The target is the acetolactate synthase small subunit.

Target sequence: MRHIMSILLQNEAGALTRVASLFSTRGYNIESLSVAPTEDARFSRLTLVTHGSDQVVDQISKQLLKLVDVVNMADMTGGDHIERELLLLKTRVADAAWEKVAELVKREGARVLDDNRATFTVELTSTCGRIDEFVEKMSNLATILTVVRSGPMAIGRGAQTVTAAVD

Starting binder, the first baseline: SSQEEQLRRAIEEQRRREADSPDPQPRAFQRYFRAGAEQALREGRYTLQALAAVALEAFQGAYREVNQ

Predicted complex (target, then binder):
């Protein structure tokens, strides 16, 4: 089962290394890993995708919270959350296919980033499943030259936050 | 710089963990991570974003090595 974890880290190089070492030592899998600044300059947010049972992920979570560098964390997958991934897709579109390609782009809400005679590049922000479908549909209409995917990011719906704990 | 010193310390910490790990996948991960982190250090890339990319590549490399 796929799990998306949001982990709030101290802004130092050793913090990420200790998290990665924990996963490696325990033999946990990592599908996707990204980090970005947060609203608090002291902390960065690590978004991590792993596959495992609910029990395995619960163990990982407890072990992570014991690390001095981990300020807070949550498994977003078990709760109500918003998930998004960014796709950049470069294609070559034959003249005969343009109308169908344009319709697909419009229907899915993709944004045209580059349109020249050699290539056609679009952006789509959606769930991983919708991006998979879009790439498949586009591959039936045009030649896929490059697929670039960010991996997912996630945030809790409603009042849930993953922020610094109040002491 | 402070960020450079932190990265050097993290690399040395991983080197020690490599020597202590009993299992092949964690050992492979630590080899790949150390190599990538040392390359990042040589290139002046000290950010958490750079290290996240190194870590992901190291996990994927270690998985392939052990499970091919």

Everything below about structure or binding is a computer prediction, read from a model's own confidence in the interface, and none of it was measured in a laboratory.

## Step 1: R17→V and V66→A

Once R17→V and V66→A are introduced together, the binder is predicted to become neither tighter nor weaker. In the baseline, R17 on the binder's first helix made a hydrogen bond to the target's S21, a helix residue. V17 has no polar side-chain group to replace that bond, and it settled into no steady contact of its own. V66, near the end of the third helix, had no steady contact before the mutation, and A66 had none after it. Elsewhere, the binder's Q30 picked up a hydrogen bond to the same S21, which may have made up for the loss. Neither mutation was carried forward.

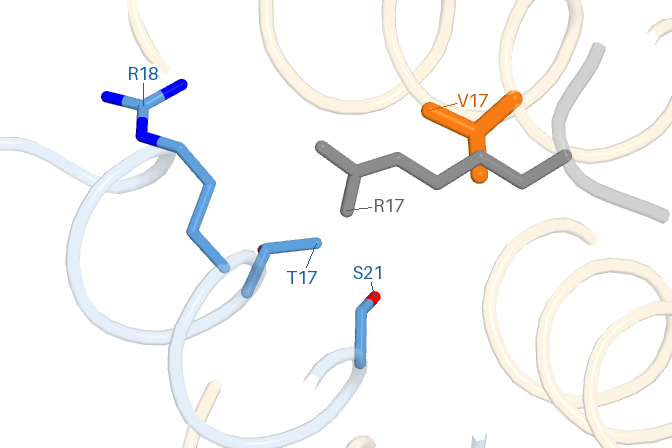
Close-up of R17→V, with the old side chain in gray, the new one in orange and the target's T17, R18 and S21 in blue. Each close-up shows one of several predicted models, with close polar atoms joined by dashes; the text counts only contacts that most of the models share.

## Step 2: Q25→T and A52→L

Introduced into this binder, the pair Q25→T and A52→L is a large predicted setback for binding. Q25, at the second helix, had no steady contact with the target. A52, on the third helix, sat against L33, a strand residue of the target. The model did not settle on a reliable placement for the variant, so the new contacts of T25 and L52 cannot be read. One possible reason is size: leucine is much bulkier than alanine and may not fit where A52 met L33. Because the two mutations came together, the loss cannot be pinned on either. The baseline stayed as it was.

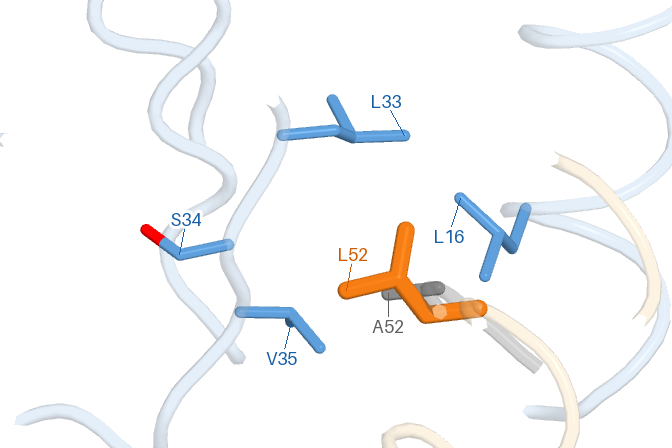
Close-up of A52→L, with the target's L16, L33, S34 and V35.

## Step 3: L56→Y

The L56→Y change is predicted to hurt binding. L56 lies on the binder's third helix, and in the baseline it made only light contact with the target's I30, E31, S32 and L33, where a loop runs into a strand. The variant's pose was too uncertain to show what Y56 touched instead. Tyrosine is larger than leucine and carries a hydroxyl group, so it may have been a poor match for a spot that a compact, greasy side chain had only grazed. This mutation was tested alone, so the predicted loss belongs to it. The baseline did not change.

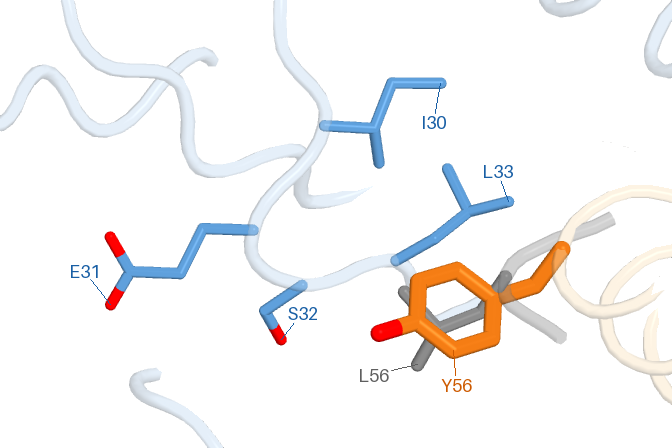
Close-up of L56→Y, with the target's I30, E31, S32 and L33.

## Step 4: Q14→H and F33→Q

Once Q14→H and F33→Q are introduced, the binder is predicted to become a weaker one. Both residues had been resting on the same target residue, T17, which lies on a helix: Q14 reached it from the binder's first helix and F33 from its second. With the mutations in place, the model could not position the binder dependably, so no new contacts can be assigned. F33→Q swaps a large aromatic ring for a smaller polar chain, which probably gave up some of the greasy surface around T17. How much H14 contributed is unknown, since the two were not separated. Neither was kept.

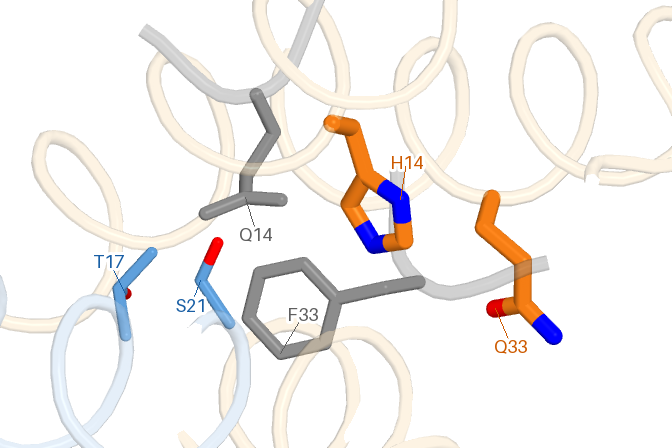
Q14→H and F33→Q, with the variant laid onto the earlier design's pose and the target's T17 and S21 drawn.

## Step 5: L7→H and L48→T

Introduced into this binder, L7→H and L48→T together are expected to be a severe setback for binding. L7, on the first helix, had only brushed the target's A13. L48, on the third helix, had a firmer role, sitting against A13 and the strand residue V35. Both mutations replace a greasy leucine with something more polar, and T48 is also shorter. That may have cost the binder hydrophobic contact around A13 and V35, though the variant's pose was not reliable enough to confirm it. The two effects cannot be told apart here. The baseline remained in place.

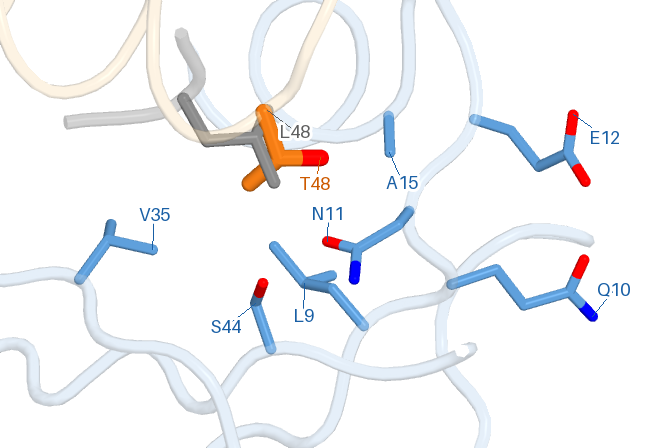
Close-up of L48→T, with the target's L9, Q10, N11, E12, A15, V35 and S44.

## Step 6: L51→F and L56→K

The combined L51→F and L56→K change is predicted to hurt binding. L51, on the third helix, was nestled against A13 and L16 of the target's helix. L56, further along the same binder helix, lightly touched I30, E31, S32 and L33. The variant yielded no dependable pose, so the contacts of F51 and K56 are unknown. Phenylalanine is bulkier than leucine and may have crowded its neighbors, while lysine puts a charge where a greasy side chain had been. Step 3 had already shown a predicted loss at position 56 with a different residue, but the share of each mutation here stays open. Neither was carried forward.

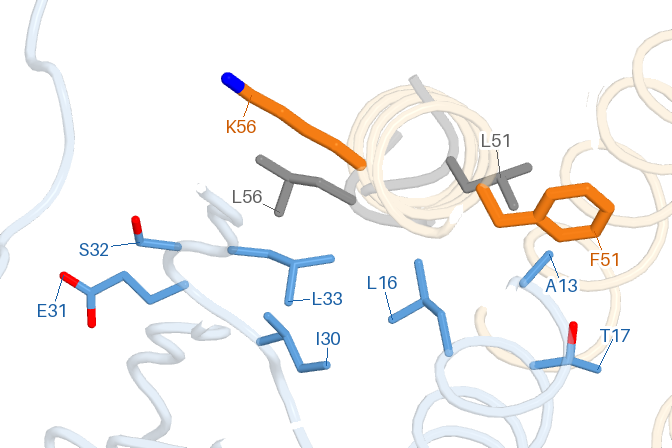
Close-up of L51→F and L56→K, with the target's A13, L16, T17, I30, E31, S32 and L33.

## Step 7: L48→Q

Once L48→Q is introduced, the model expects neither a tighter nor a weaker binder. L48 had been sitting against the target's A13 and V35. Q48 kept the contact with V35, lost the one with A13, and gained a hydrogen bond from its side chain to the backbone of Q10, a strand residue. The likely reading is an even trade, with a polar contact standing in for a greasy one. Glutamine is also closer to leucine in length than threonine is, which may be why it could still reach V35. With no predicted gain, the baseline kept L48.

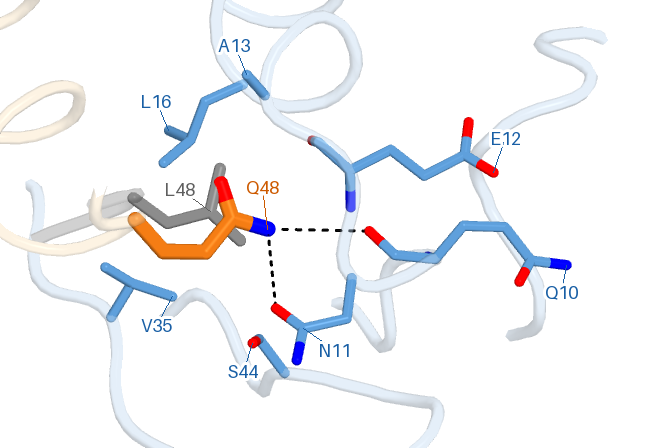
Close-up of L48→Q, with the target's Q10, N11, E12, A13, L16, V35 and S44.

## Step 8: Q49→L

Introduced into this binder, Q49→L is a large setback for predicted binding. Q49 sits next to L48 on the third helix, and its side chain lay against V35 of the target. On paper, a greasy leucine beside a greasy valine looks reasonable, so the contacts do not explain this result. The variant's pose was also too unsure to show where L49 went. What can be said is that the mutation was tested alone, so the predicted loss does come from this one position. The baseline kept Q49.

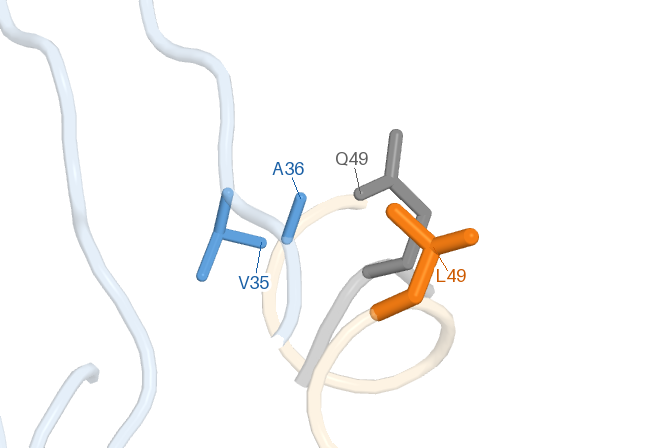
Close-up of Q49→L, with the target's V35 and A36.

## Step 9: A10→L and L51→T

The paired A10→L and L51→T change is predicted to hurt binding badly. A10, on the first helix, was in contact with the target's T17, and L51, on the third, was in contact with A13 and L16. The pair makes one side chain bigger and the other smaller and more polar. L10 may have been too large for the space A10 occupied, and T51 probably offered less greasy surface to A13 and L16. Without a trustworthy pose, neither idea can be checked, and the two mutations cannot be ranked against each other. The baseline stayed the same.

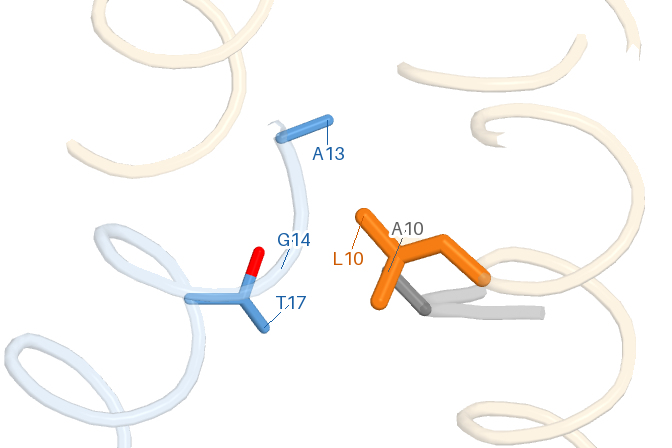
Close-up of A10→L, with the target's A13, G14 and T17.

## Step 10: L48→R and Q49→E

Once L48→R and Q49→E are introduced, the binder is predicted to become a weaker one. These neighbors on the third helix both rested on V35 of the target, and L48 also touched A13. The mutations place a positive and a negative charge side by side against that patch. Charged groups are costly to bury next to greasy residues such as valine and alanine, which is a plausible reason for the loss. The model found no firm pose for the variant, and the two mutations were not tested apart. Neither was adopted.

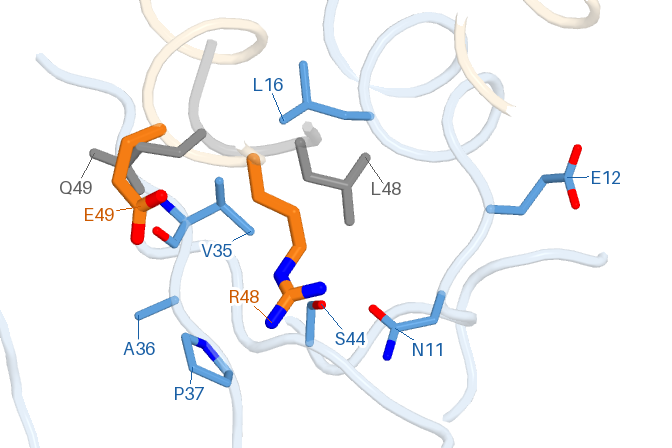
Close-up of L48→R and Q49→E, with the target's N11, E12, L16, V35, A36, P37 and S44.

## Step 11: P26→N

Introduced into this binder, P26→N is a predicted improvement for binding. P26, on the second helix, had been sitting against S24 and T25, near the end of the target's helix. N26 stayed against S24 and added a hydrogen bond to it, while its contact with T25 dropped away. Proline's side chain has no polar group to offer a serine, whereas asparagine's does, and that probably accounts for the gain. The mutation was tested alone, so the credit is its own. P26→N was carried forward, and the binder containing it became the new baseline.

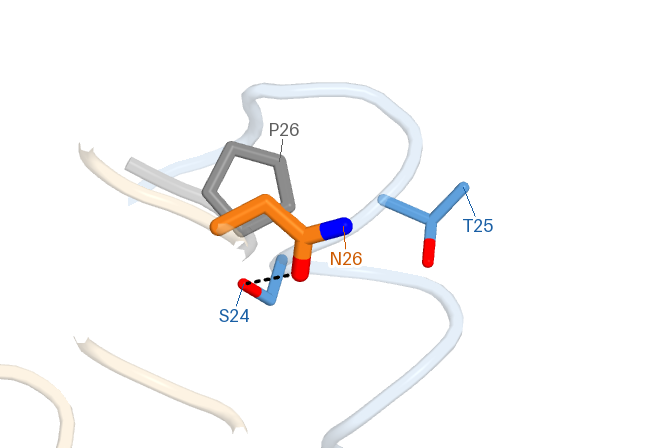
Close-up of P26→N, with the target's S24 and T25.

## Step 12: Q14→R

The Q14→R change is predicted to hurt binding. In the new baseline, Q14 on the first helix made a hydrogen bond to the target's S21. R14 lost that bond and only skimmed T17 and S21. Further away, F59 on the binder's third helix lost its contact with the target's A20. Arginine is longer than glutamine and carries a positive charge, and the target's R18 is close by in sequence, so repulsion between like charges may have played a part. The baseline kept Q14.

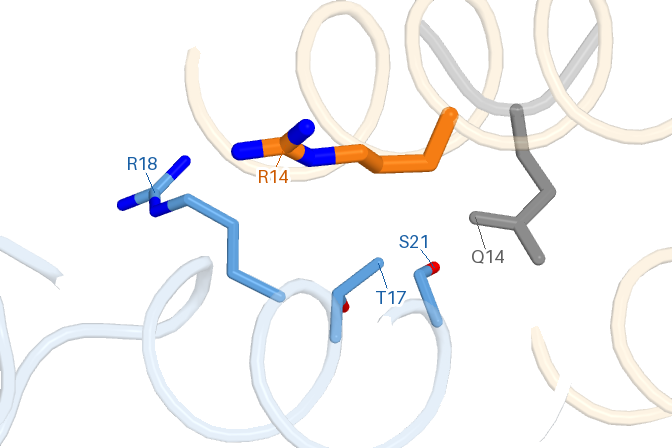
Close-up of Q14→R, with the target's T17, R18 and S21.

## Step 13: F29→K and A52→N

Once F29→K and A52→N are introduced, the binder is predicted to become a much weaker one. F29, on the second helix, had its aromatic ring against the target's A20 and S24. A52, on the third helix, rested on L33. Both mutations bring polarity to places where greasy side chains had been, and K29 also brings a charge. That probably suits A20 and L33 poorly, but the variant's pose was unreliable and the two mutations were made together. Position 52 had also been part of the loss in step 2. The baseline did not change.

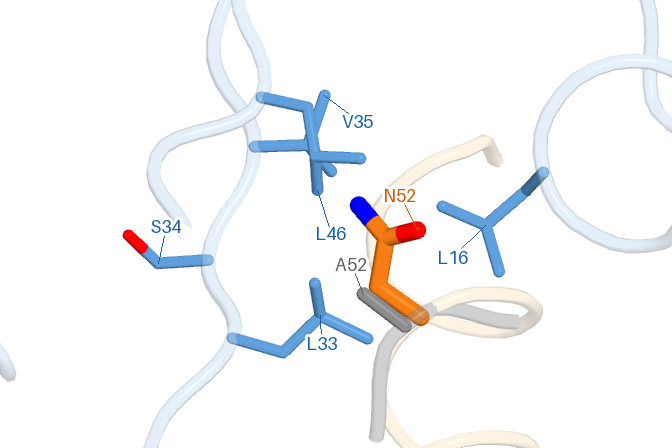
A52→N, with the variant laid onto the earlier design's pose and the target's L16, L33, S34, V35 and L46 drawn.

## Step 14: Q6→N and R17→Y

Introduced into this binder, Q6→N and R17→Y together are an improvement for predicted binding. Q6, on the first helix, had rested on the target's E12 and made a hydrogen bond to the backbone of A13. N6 made hydrogen bonds to E12 and to the backbone of G14 instead. R17 had barely reached S21, while Y17 sat firmly against S21 and T25, perhaps because its ring offers a broad surface. L48 also gained contacts with E12 and L16, and A52 gained one with L16, while F59 lost F23. The credit belongs to the pair. Both mutations were carried forward into the new baseline.

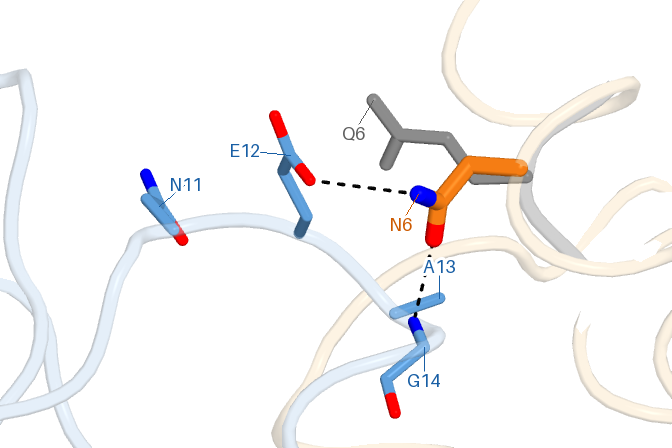
Close-up of Q6→N, with the target's N11, E12, A13 and G14.

## Step 15: E13→K and L48→A

The joint E13→K and L48→A change is predicted to hurt binding severely. E13, on the first helix, formed a salt bridge with the target's R18. L48, on the third helix, was by now in contact with N11, E12, A13, L16 and V35. K13 reverses the charge, so attraction to R18 would be expected to turn into repulsion, and A48 is too short to cover as much surface as leucine. Both are sensible causes, but no reliable pose was available to test them, and the shares cannot be divided. The baseline stayed put.

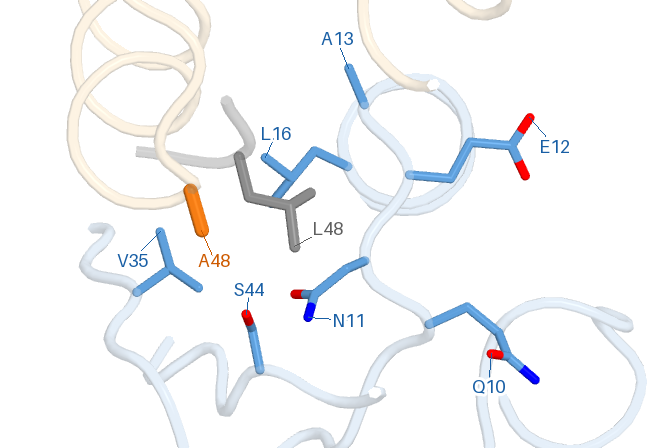
Close-up of L48→A, with the target's Q10, N11, E12, A13, L16, V35 and S44.

## Step 16: N6→T and E13→W

Once N6→T and E13→W are introduced, the model expects a much weaker binder. N6 had been making hydrogen bonds to E12 and to the backbone of G14, and E13 held its salt bridge with R18. Tryptophan carries no charge, so that salt bridge could not survive the mutation, which probably contributed. What T6 did is unclear, because the variant's placement was not dependable. Both mutations that removed the negative charge at position 13 came with large predicted losses, though each had a partner. Neither mutation was kept.

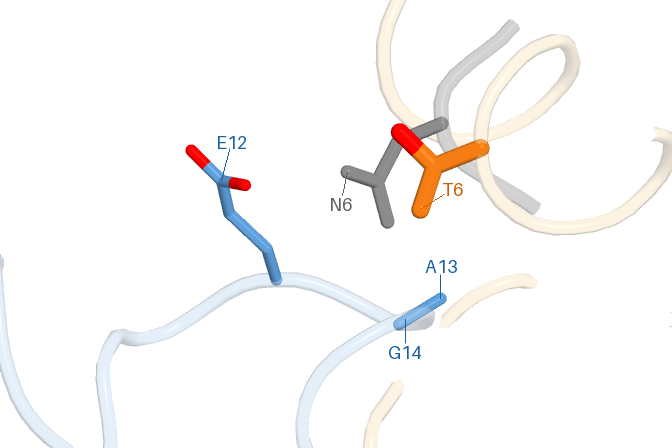
Close-up of N6→T, with the target's E12, A13 and G14.

## Step 17: Q14→I and P22→D

Introduced into this binder, Q14→I and P22→D together are an improvement for predicted binding. Q14 had only brushed S21, while I14 sat squarely against T17, where its greasy side chain may meet the threonine's methyl group. P22, in the loop after the first helix, had no steady contact, and neither did D22. Around them, A10 moved its contact from T17 to A13, E13 added closer contact with R18, and L56 gained S32. N6 lost both of its hydrogen bonds. The contacts point to I14, but the pair was not separated. Both mutations were carried forward.

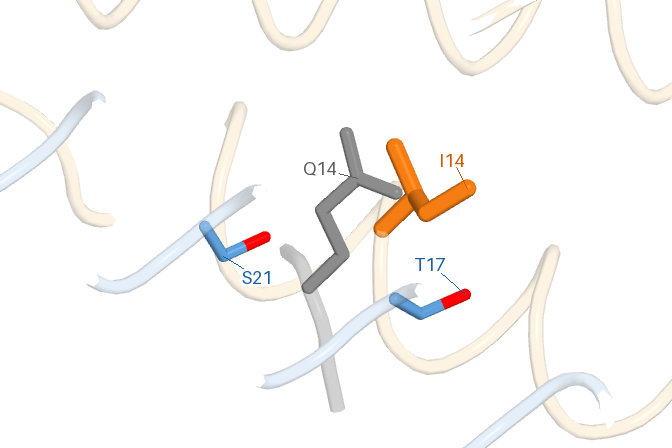
Close-up of Q14→I, with the target's T17 and S21.

## The final design

The binder from step 17 is the overall best. It carries Q6→N, Q14→I, R17→Y, P22→D and P26→N, and it is predicted to bind far better than the starting design.

Final binder sequence: SSQEENLRRAIEEIRRYEADSDDPQNRAFQRYFRAGAEQALREGRYTLQALAAVALEAFQGAYREVNQ

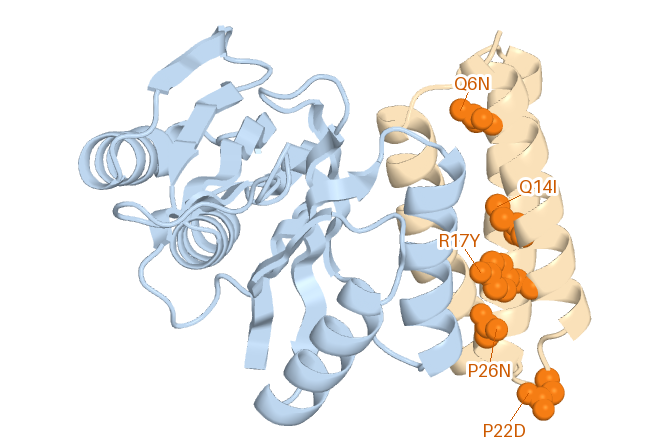
The whole final complex, with the target in pale blue, the binder in pale orange and the side chains that differ from the start as orange spheres.

## What this target wants from a binder

The predictions favor a binder that covers the target's helix from A13 to T25 and the neighboring strand around L33 and V35.

On the third helix, they favor leucine at 51 and 56, and small alanine at 52. Y56 was predicted to hurt by itself; the evidence at 51 and 52 comes only from pairs. Position 48 accepts leucine or glutamine, both of which reach V35, while threonine, arginine and alanine appeared only in losing pairs. Q49 is best left alone, for reasons the contacts do not reveal.

On the second helix, asparagine at 26 suits the polar S24, the clearest single gain. Aromatic rings at 29 and 33 look worth keeping, though their replacements were tested only in pairs.

On the first helix, a negative charge at 13 appears to suit R18. Isoleucine at 14 and tyrosine at 17 did well in pairs, whereas arginine at 14 was predicted to hurt by itself. A10 looks best kept small, again on paired evidence. N6 arrived with a gain, but its hydrogen bonds were gone in the final design, so its value is uncertain.

The things to avoid are charge against the greasy patches, positive charge near R18, and extra bulk where alanine already fits.